The target is enterobactin synthase component D from Pseudoduganella namucuonensis, or possibly one domain of it.

Target sequence: MDDSLASNIADTIIDQHERQLLAGPWRFSQGLSLVFSAKESFFKAAFPLVKRYFDFDGVRMVDIDYAAKRFSLRVAEPLAPELPRGRILTGSFQYDEKSVFTVLAQRPSLS

The starting design is a 78-residue minibinder: MKFKVKQRTKIKYDEEEDEIIVIDKIEYDEEDDPSEEELKLFIKLLKELLENKGSSVSAKVEYTDDFPERYKKIFKLR

Predicted structure:
Amino acid sequence: MDDSLASNIADTIIDQHERQLLAGPWRFSQGLSLVFSAKESFFKAAFPLVKRYFDFDGVRMVDIDYAAKRFSLRVAEPLAPELPRGRILTGSFQYDEKSVFTVLAQRPSLS
Amino acid sequence: MKFKVKQRTKIKYDEEEDEIIVIDKIEYDEEDDPSEEELKLFIKLLKELLENKGSSVSAKVEYTDDFPERYKKIFKLR
């Protein structure tokens, strides 16, 4: 694997495990965009519970099901009582040559 | 490589399931076989989306009309 400057800059968005998930049939930009979009979807969906900024390392992508078009994220730090470290959330995705599309849902409270 | 990355977000509330649903789309221009320099630019543009900075990126957020104001106010604090 090329240890280029581009690869090192991408580390601000993904870690080594996430990078291995993207070693499939797609281009690096598609895979990176998927992880970026999924983490953004999570950030926005979770914000009513968390109510503070957290970085890309607050959640990790741990699985991609290409056939079902679904991904799984794992909470990497205690973000809220509803989002303890280790919690798994799933979402769906689509992609084509020039775009990535993610959908994620989260309850805004325990109630 | 054309140097534009767009993000479009739709945020919905499902009253029956009591869920906030976030739908994100990232659109980008990329050559079929991008050079290392083009990949560096792409990564830079993704980071500019986060900072809402730069002329080559665009981010838009929409809420459905019936989206609860209490949650919309929280997102406006960002």

The site combines a strand edge, target Val100 to Gln106, with neighbouring helices. The binder's second strand pairs with that edge, its first helix lies across target Ile9, Leu32 and Phe36, and its tail reaches target Phe47 and Pro48. All structures and outcomes here come from computation, with nothing measured at the bench. Each mutant is built on the incumbent, the leading design at that point, and its mutations are kept only if it takes over.

## Binder positions 13 and 21

What does Y13M+I21L do to the starting design? The mutant ranks far lower, and the model cannot place it reliably. Binder Tyr13 only grazes target Pro108, as binder Ile21 does target Val103 to Ala105, so the contacts do not explain the fall. These strand residues may support the binder's own fold.

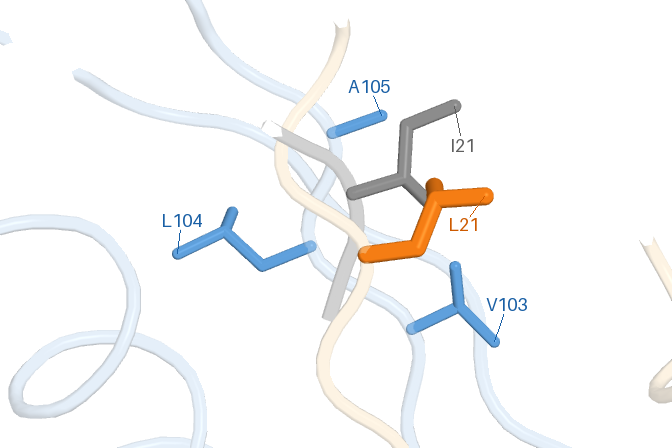
I21L beside target Val103, Leu104 and Ala105, with the old side chain gray, the new one orange and the target blue. These views use one predicted model apiece and draw its polar contacts as dashes; the discussion ignores those that don't recur across predictions.

## Two acids and a tryptophan

How does E19D+E30D+I74W compare? It ranks about level, so the starting design stays. Binder Asp19 trades contact with target Gln106 for a hydrogen bond to the target Arg107 backbone, and binder Asp30 adds a salt bridge to target Arg27. Binder Trp74 shifts from target Pro48 to Lys51. Hydrogen bonds to target Ser41 and Lys44 disappear, perhaps cancelling the gains.

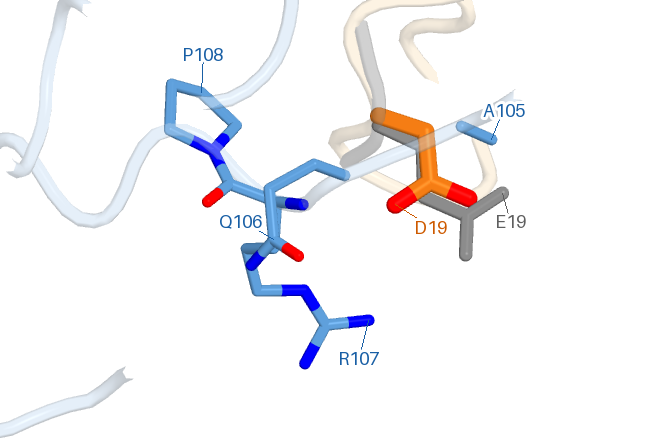
E19D near target Ala105 to Pro108.

## Along the pairing strand

What follows from D18S+I20S+I26L? The ranking plunges, and no dependable complex emerges. In the incumbent, binder Asp18 touches target Pro108, binder Ile20 rests on target Pro48 and Pro108, and binder Ile26 covers target Phe36 and Ser37. Both isoleucines also pair with the target backbone, so replacing these branched, strand-favouring residues may undermine the pairing.

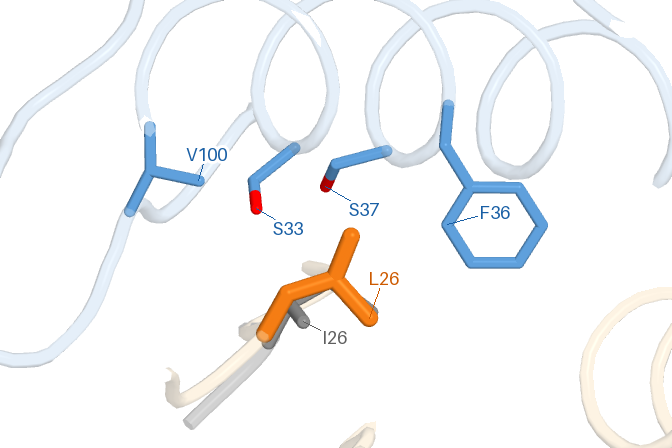
I26L among target Ser33, Phe36, Ser37 and Val100.

## Strand, helix and tail

Does Y28Q+K47E+I74L shift the ranking? Hardly, and the incumbent remains. Binder Gln28 keeps the backbone pairing with target Lys98 but loses the tyrosine's contacts with target Gln30 and Ser99. Binder Glu47 gains a hydrogen bond to target Thr12, while binder Leu74 holds target Pro48 and releases Phe47.

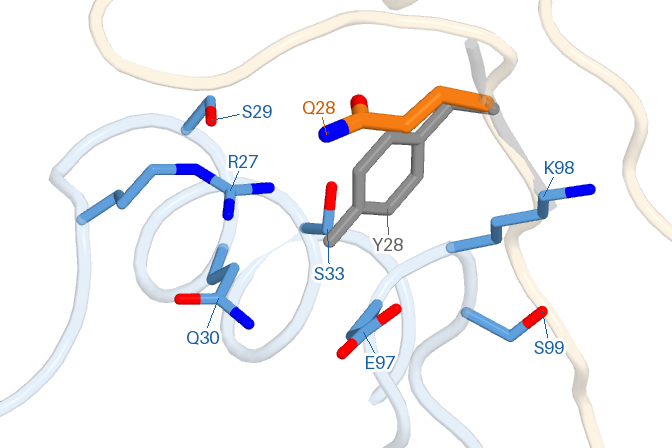
Y28Q near target Gln30, Lys98 and Ser99.

## Two helix lysines

What happens with K40A+K47L? The mutant is more likely to bind, by the model, and becomes the incumbent. Binder Ala40 still meets target Leu5 and Ala6. Where binder Lys47 only brushed the surface, leucine settles against target Thr12, Ile13 and Phe56. That largely nonpolar patch plausibly suits leucine, although alanine may contribute too: binder Glu36 now hydrogen-bonds to the target backbone beside it.

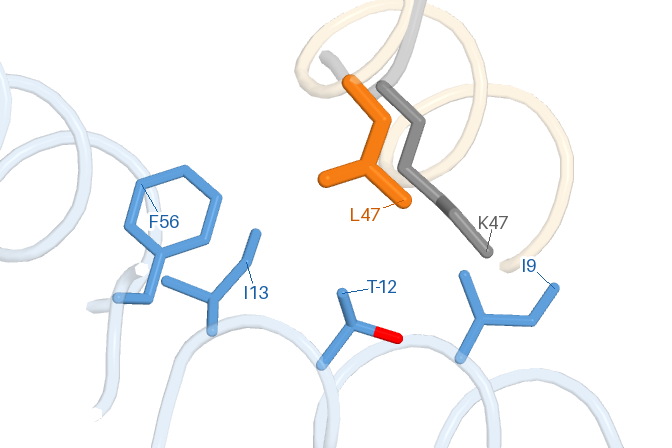
K47L beside target Ile9, Thr12, Ile13 and Phe56.

## Binder positions 7, 28 and 30

Where does Q7R+Y28W+E30L land? It ranks higher and takes over. Binder Arg7 forms a salt bridge with target Glu40, which the glutamine scarcely reached. The larger ring of binder Trp28 extends beyond target Lys98 and Ser99 to Gln30, Ser33 and Val100. Binder Leu30 gives up polar links to target Arg27 and Ser29, but its backbone bonds to target Lys98. The broader ring coverage may help, though no mutation is isolated.

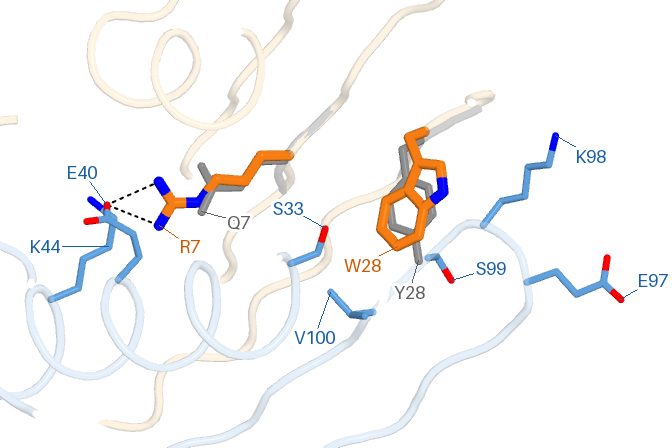
Y28W and Q7R with target Ser33, Glu40, Lys44 and Glu97 to Val100.

## A strand and a loop

Does E19L+K53E make a difference? The ranking barely moves, and neither mutation is kept. Binder Leu19 adds target Arg107 to the glutamate's contacts with target Ala105 and Gln106. Binder position 53 has no lasting partner with either charge.

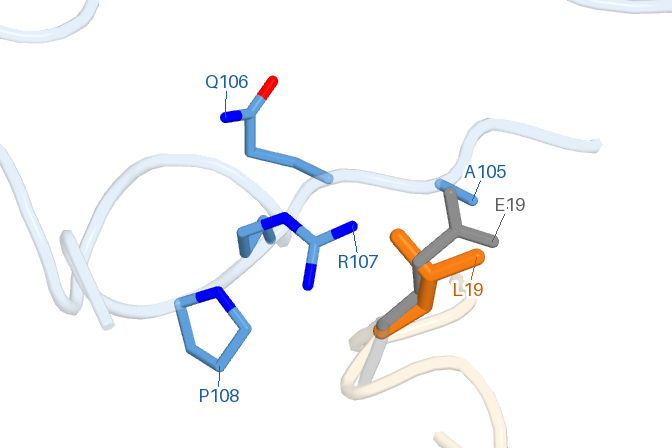
E19L alongside target Ala105 to Pro108.

## An asparagine and two histidines

How does K25N+L46H+Y71H fare? It ties with the incumbent, which stays. Binder Asn25 remains on target Phe101 and adds a hydrogen bond to the target Val100 backbone. Binder His46 exchanges contact with target Leu32 for a hydrogen bond to Ser33, which may pay for its polarity. Binder His71 touches target Pro108 as the tyrosine did.

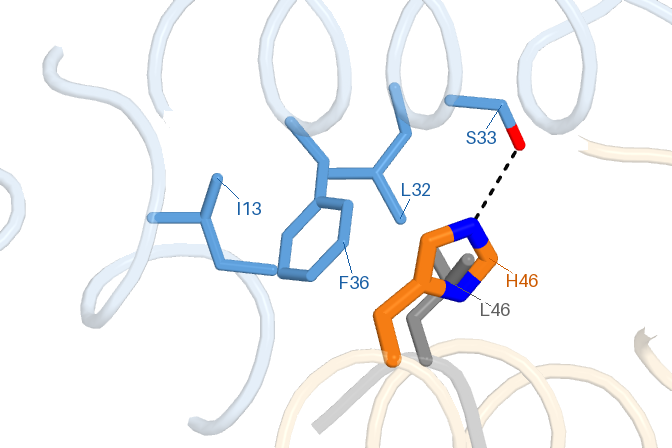
L46H near target Ile13, Leu32, Ser33 and Phe36.

## Binder positions 13, 28 and 32

What comes of Y13R+W28M+D32Y? By the model, this mutant is much less likely to bind. Binder Met28 loses the tryptophan's side-chain contacts with target Gln30, Lys98 and Val100, and binder Tyr32 cannot keep the aspartate's salt bridge to target Arg27. Binder Arg13 finds no partner, so any harm there is probably indirect.

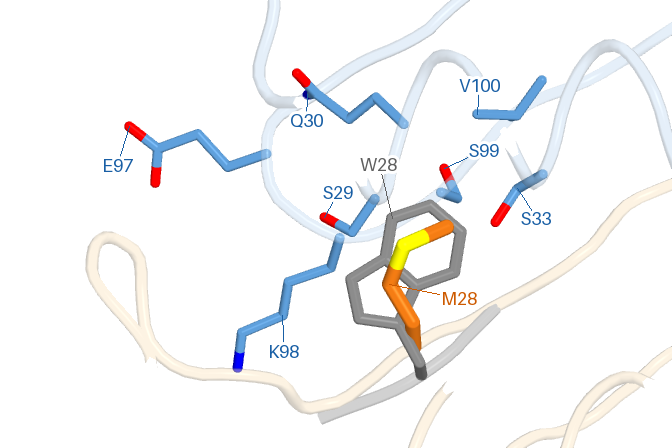
W28M near target Gln30, Ser33 and Lys98 to Val100.

## The turn before the second strand

What is the effect of E17D+D18S? The ranking is essentially unchanged, and so is the incumbent. Binder position 17 loses its backbone hydrogen bond to target Arg107, and binder Ser18 only skims target Pro108. These contacts look dispensable, which points to the isoleucine replacements as the likelier trouble in D18S+I20S+I26L.

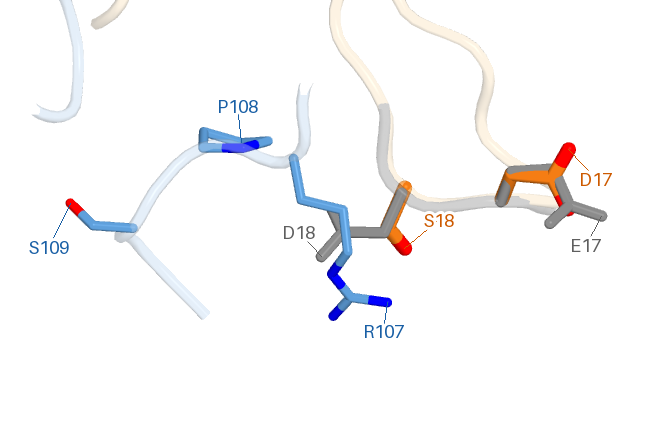
D18S and E17D beside target Arg107, Pro108 and Ser109.

## Three nonpolar side chains

How does the model judge E19L+L39M+L77F? It ranks the mutant higher, making it the incumbent. Binder Leu19 again reaches target Arg107, and binder Met39 keeps the leucine's contacts with target Ala6 and Phe28. Binder Phe77 moves from target Phe47 to Tyr53, bringing aromatic rings together. Since E19L brought no gain alongside K53E, the other two mutations are likelier contributors.

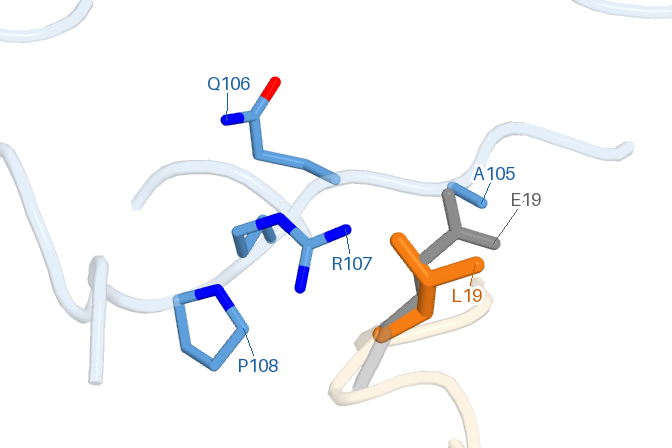
E19L against target Ala105 to Pro108.

## The middle of the helix

What about Y13S+F42L+I43T? The ranking drops steeply, with no trustworthy placement. In the incumbent, binder Phe42 lies on target Ser29, and binder Ile43 nestles among target Ala6, Ile9, Ala10 and Leu32. A smaller, polar threonine probably suits that nonpolar hollow poorly, but replacing binder Tyr13 has also accompanied large falls before.

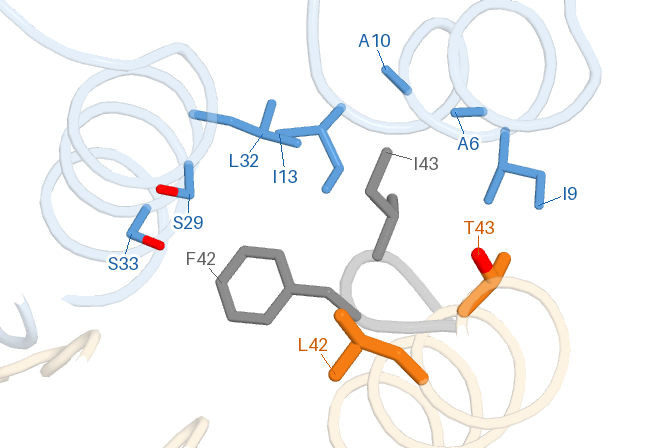
I43T and F42L, laid onto the earlier design's pose, near target Ala6, Ile9, Ala10, Ser29 and Leu32.

## Binder positions 27, 32 and 47

Where does E27L+D32K+L47N fall? It ranks lower. Binder Leu27 draws back from target Ser99, and binder Lys32 puts a positive charge where the salt bridge to target Arg27 was. Binder Asn47 hydrogen-bonds to target Thr12 but leaves Ile13, probably a poor exchange for leucine's nonpolar contact.

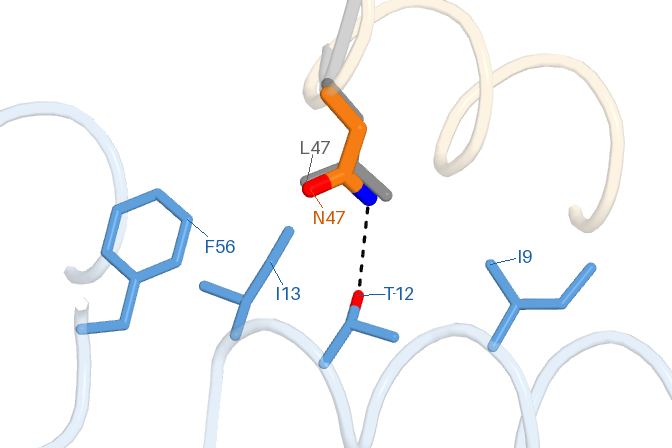
L47N near target Ile9, Thr12, Ile13 and Phe56.

## Mid-strand and tail

What does D24L+K73V+I74W bring? A far lower ranking. Binder Leu24 keeps the backbone pairing with target Thr102 but loses the hydrogen bond to Ser37 and sits against charged Glu40. The tail also rearranges: binder Val73 and Trp74 leave target Phe47 for Phe56 and Tyr53, and binder Tyr71 loses both target prolines. Either disturbance could be responsible.

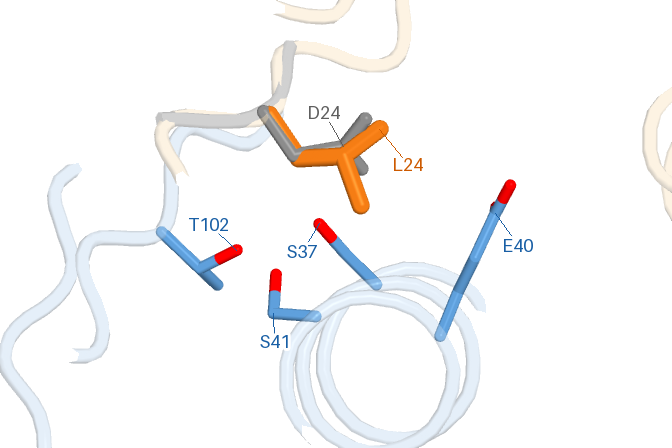
D24L among target Ser37, Glu40, Ser41 and Thr102.

## Binder positions 7, 23 and 46

Does R7Q+I23M+L46I change the standing? The mutant ranks about the same and is set aside. Binder Gln7 forfeits the salt bridge to target Glu40, suggesting that it is not essential. Binder Met23 adds target Phe101 to its contact with Val103, while binder Ile46 keeps target Phe36 and loses Leu32.

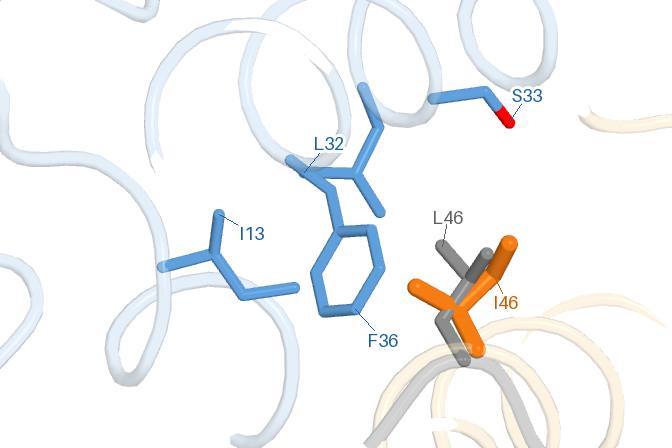
L46I beside target Ile13, Leu32, Ser33 and Phe36.

## Three changes of charge

How does I11E+D32N+K73L turn out? It ranks far lower, and the model settles on no clear binding mode. In the incumbent, binder Ile11 leans on target Lys44, binder Asp32 pairs with target Arg27, and binder Lys73 lies along target Phe47. Asparagine cannot form that salt bridge, but without a reliable structure the cause stays open.

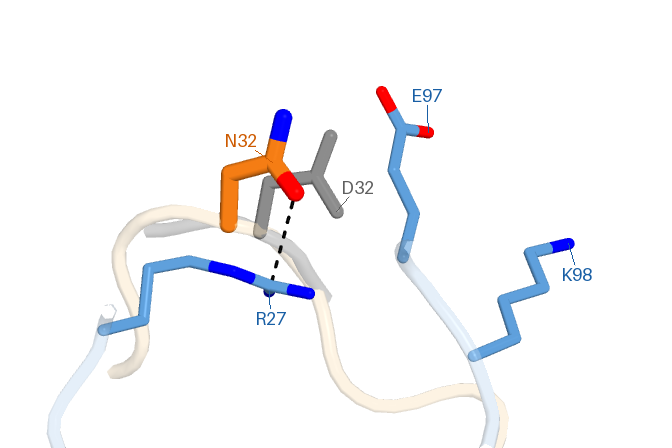
D32N near target Arg27, Glu97 and Lys98.

## The turn and the C-terminus

What results from E17D+L19N+R78E? The mutant is less likely to bind, by the model. Binder Arg78 had a salt bridge to target Glu40, contact with Phe43, and hydrogen bonds involving Lys44 and Phe54. Glutamate keeps none of these, plausibly repelled by target Glu40. Binder Asp17 loosens from target Arg107, a change tolerated earlier, and binder Asn19 trades nonpolar contact for a hydrogen bond to that residue's backbone.

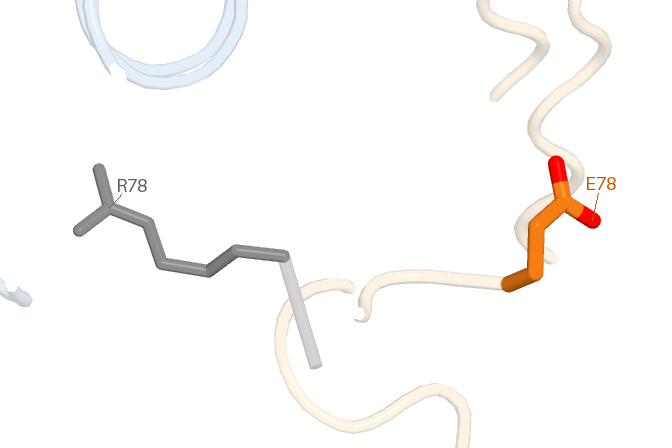
R78E, with the old binder laid onto the new pose and no target residue close enough to draw.

## Binder positions 21, 28 and 77

How does I21V+W28D+F77I measure up? It ranks below the incumbent. Binder Val21 gains contact with target Ala105, but binder Asp28 retains only the backbone pairing with target Lys98, and binder Ile77 loses target Tyr53. The surface lost with the two aromatic rings is a plausible cause.

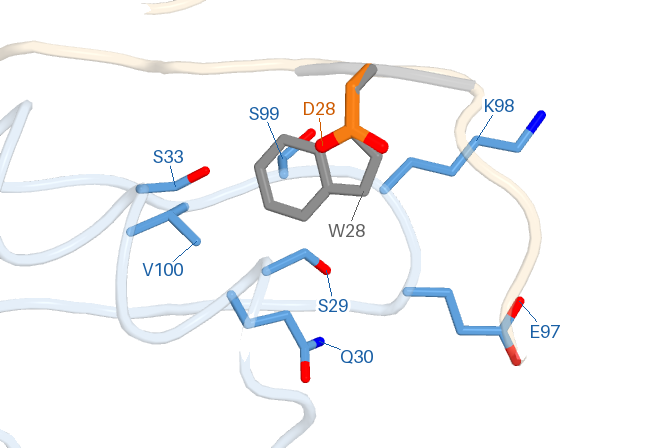
W28D near target Ser29, Gln30, Ser33 and Glu97 to Val100.

## Binder positions 20, 47 and 73

What does the model make of I20W+L47D+K73R? It ranks the mutant far lower. Binder Trp20 stays on target Pro48 and Pro108 but loses Ala45, perhaps being too bulky to sit as deeply as isoleucine. Binder Asp47 abandons target Thr12 and Ile13, and binder Arg73 leaves target Phe47.

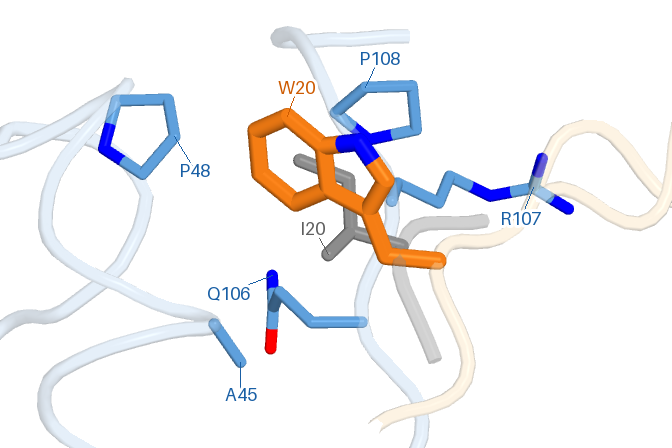
I20W among target Ala45, Pro48 and Gln106 to Pro108.

## What the predictions favor

The best design carries Q7R+E19L+Y28W+E30L+L39M+K40A+K47L+L77F. It ranks far higher than the start, and its predicted interface is confident.

Final sequence: MKFKVKRRTKIKYDEEEDLIIVIDKIEWDLEDDPSEEEMALFIKLLLELLENKGSSVSAKVEYTDDFPERYKKIFKFR

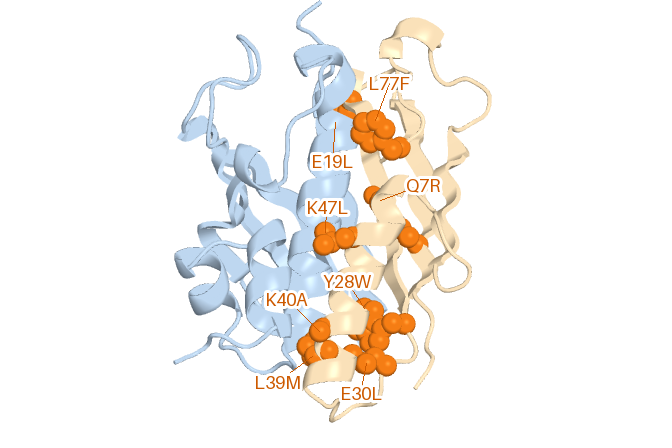
The whole final complex, with the target pale blue, the binder pale orange and side chains that differ from the start as orange spheres.

Because mutations came in groups, preferences at single positions are inferences. The predictions favor a strand paired with the target from Lys98 to Gln106, carrying branched nonpolar side chains at binder positions 20, 22 and 26. Binder position 24 appears to suit a small hydrogen-bonding residue near target Ser37, and position 28 a broad tryptophan ring.

On the binder's helix, they favor isoleucine at 43 and leucine at 47 against the target's nonpolar helix surfaces, while position 46 is more forgiving. Around the rim, they favor binder Asp32 opposite target Arg27, binder Arg78 opposite target Glu40, and binder Phe77 beside target Tyr53.

Avoid reversing those charges, shrinking binder Trp28, or making binder Leu47 polar. Be cautious with binder Tyr13 and Lys73 as well: every mutant that replaced either ranked far lower, despite their modest contact with the target.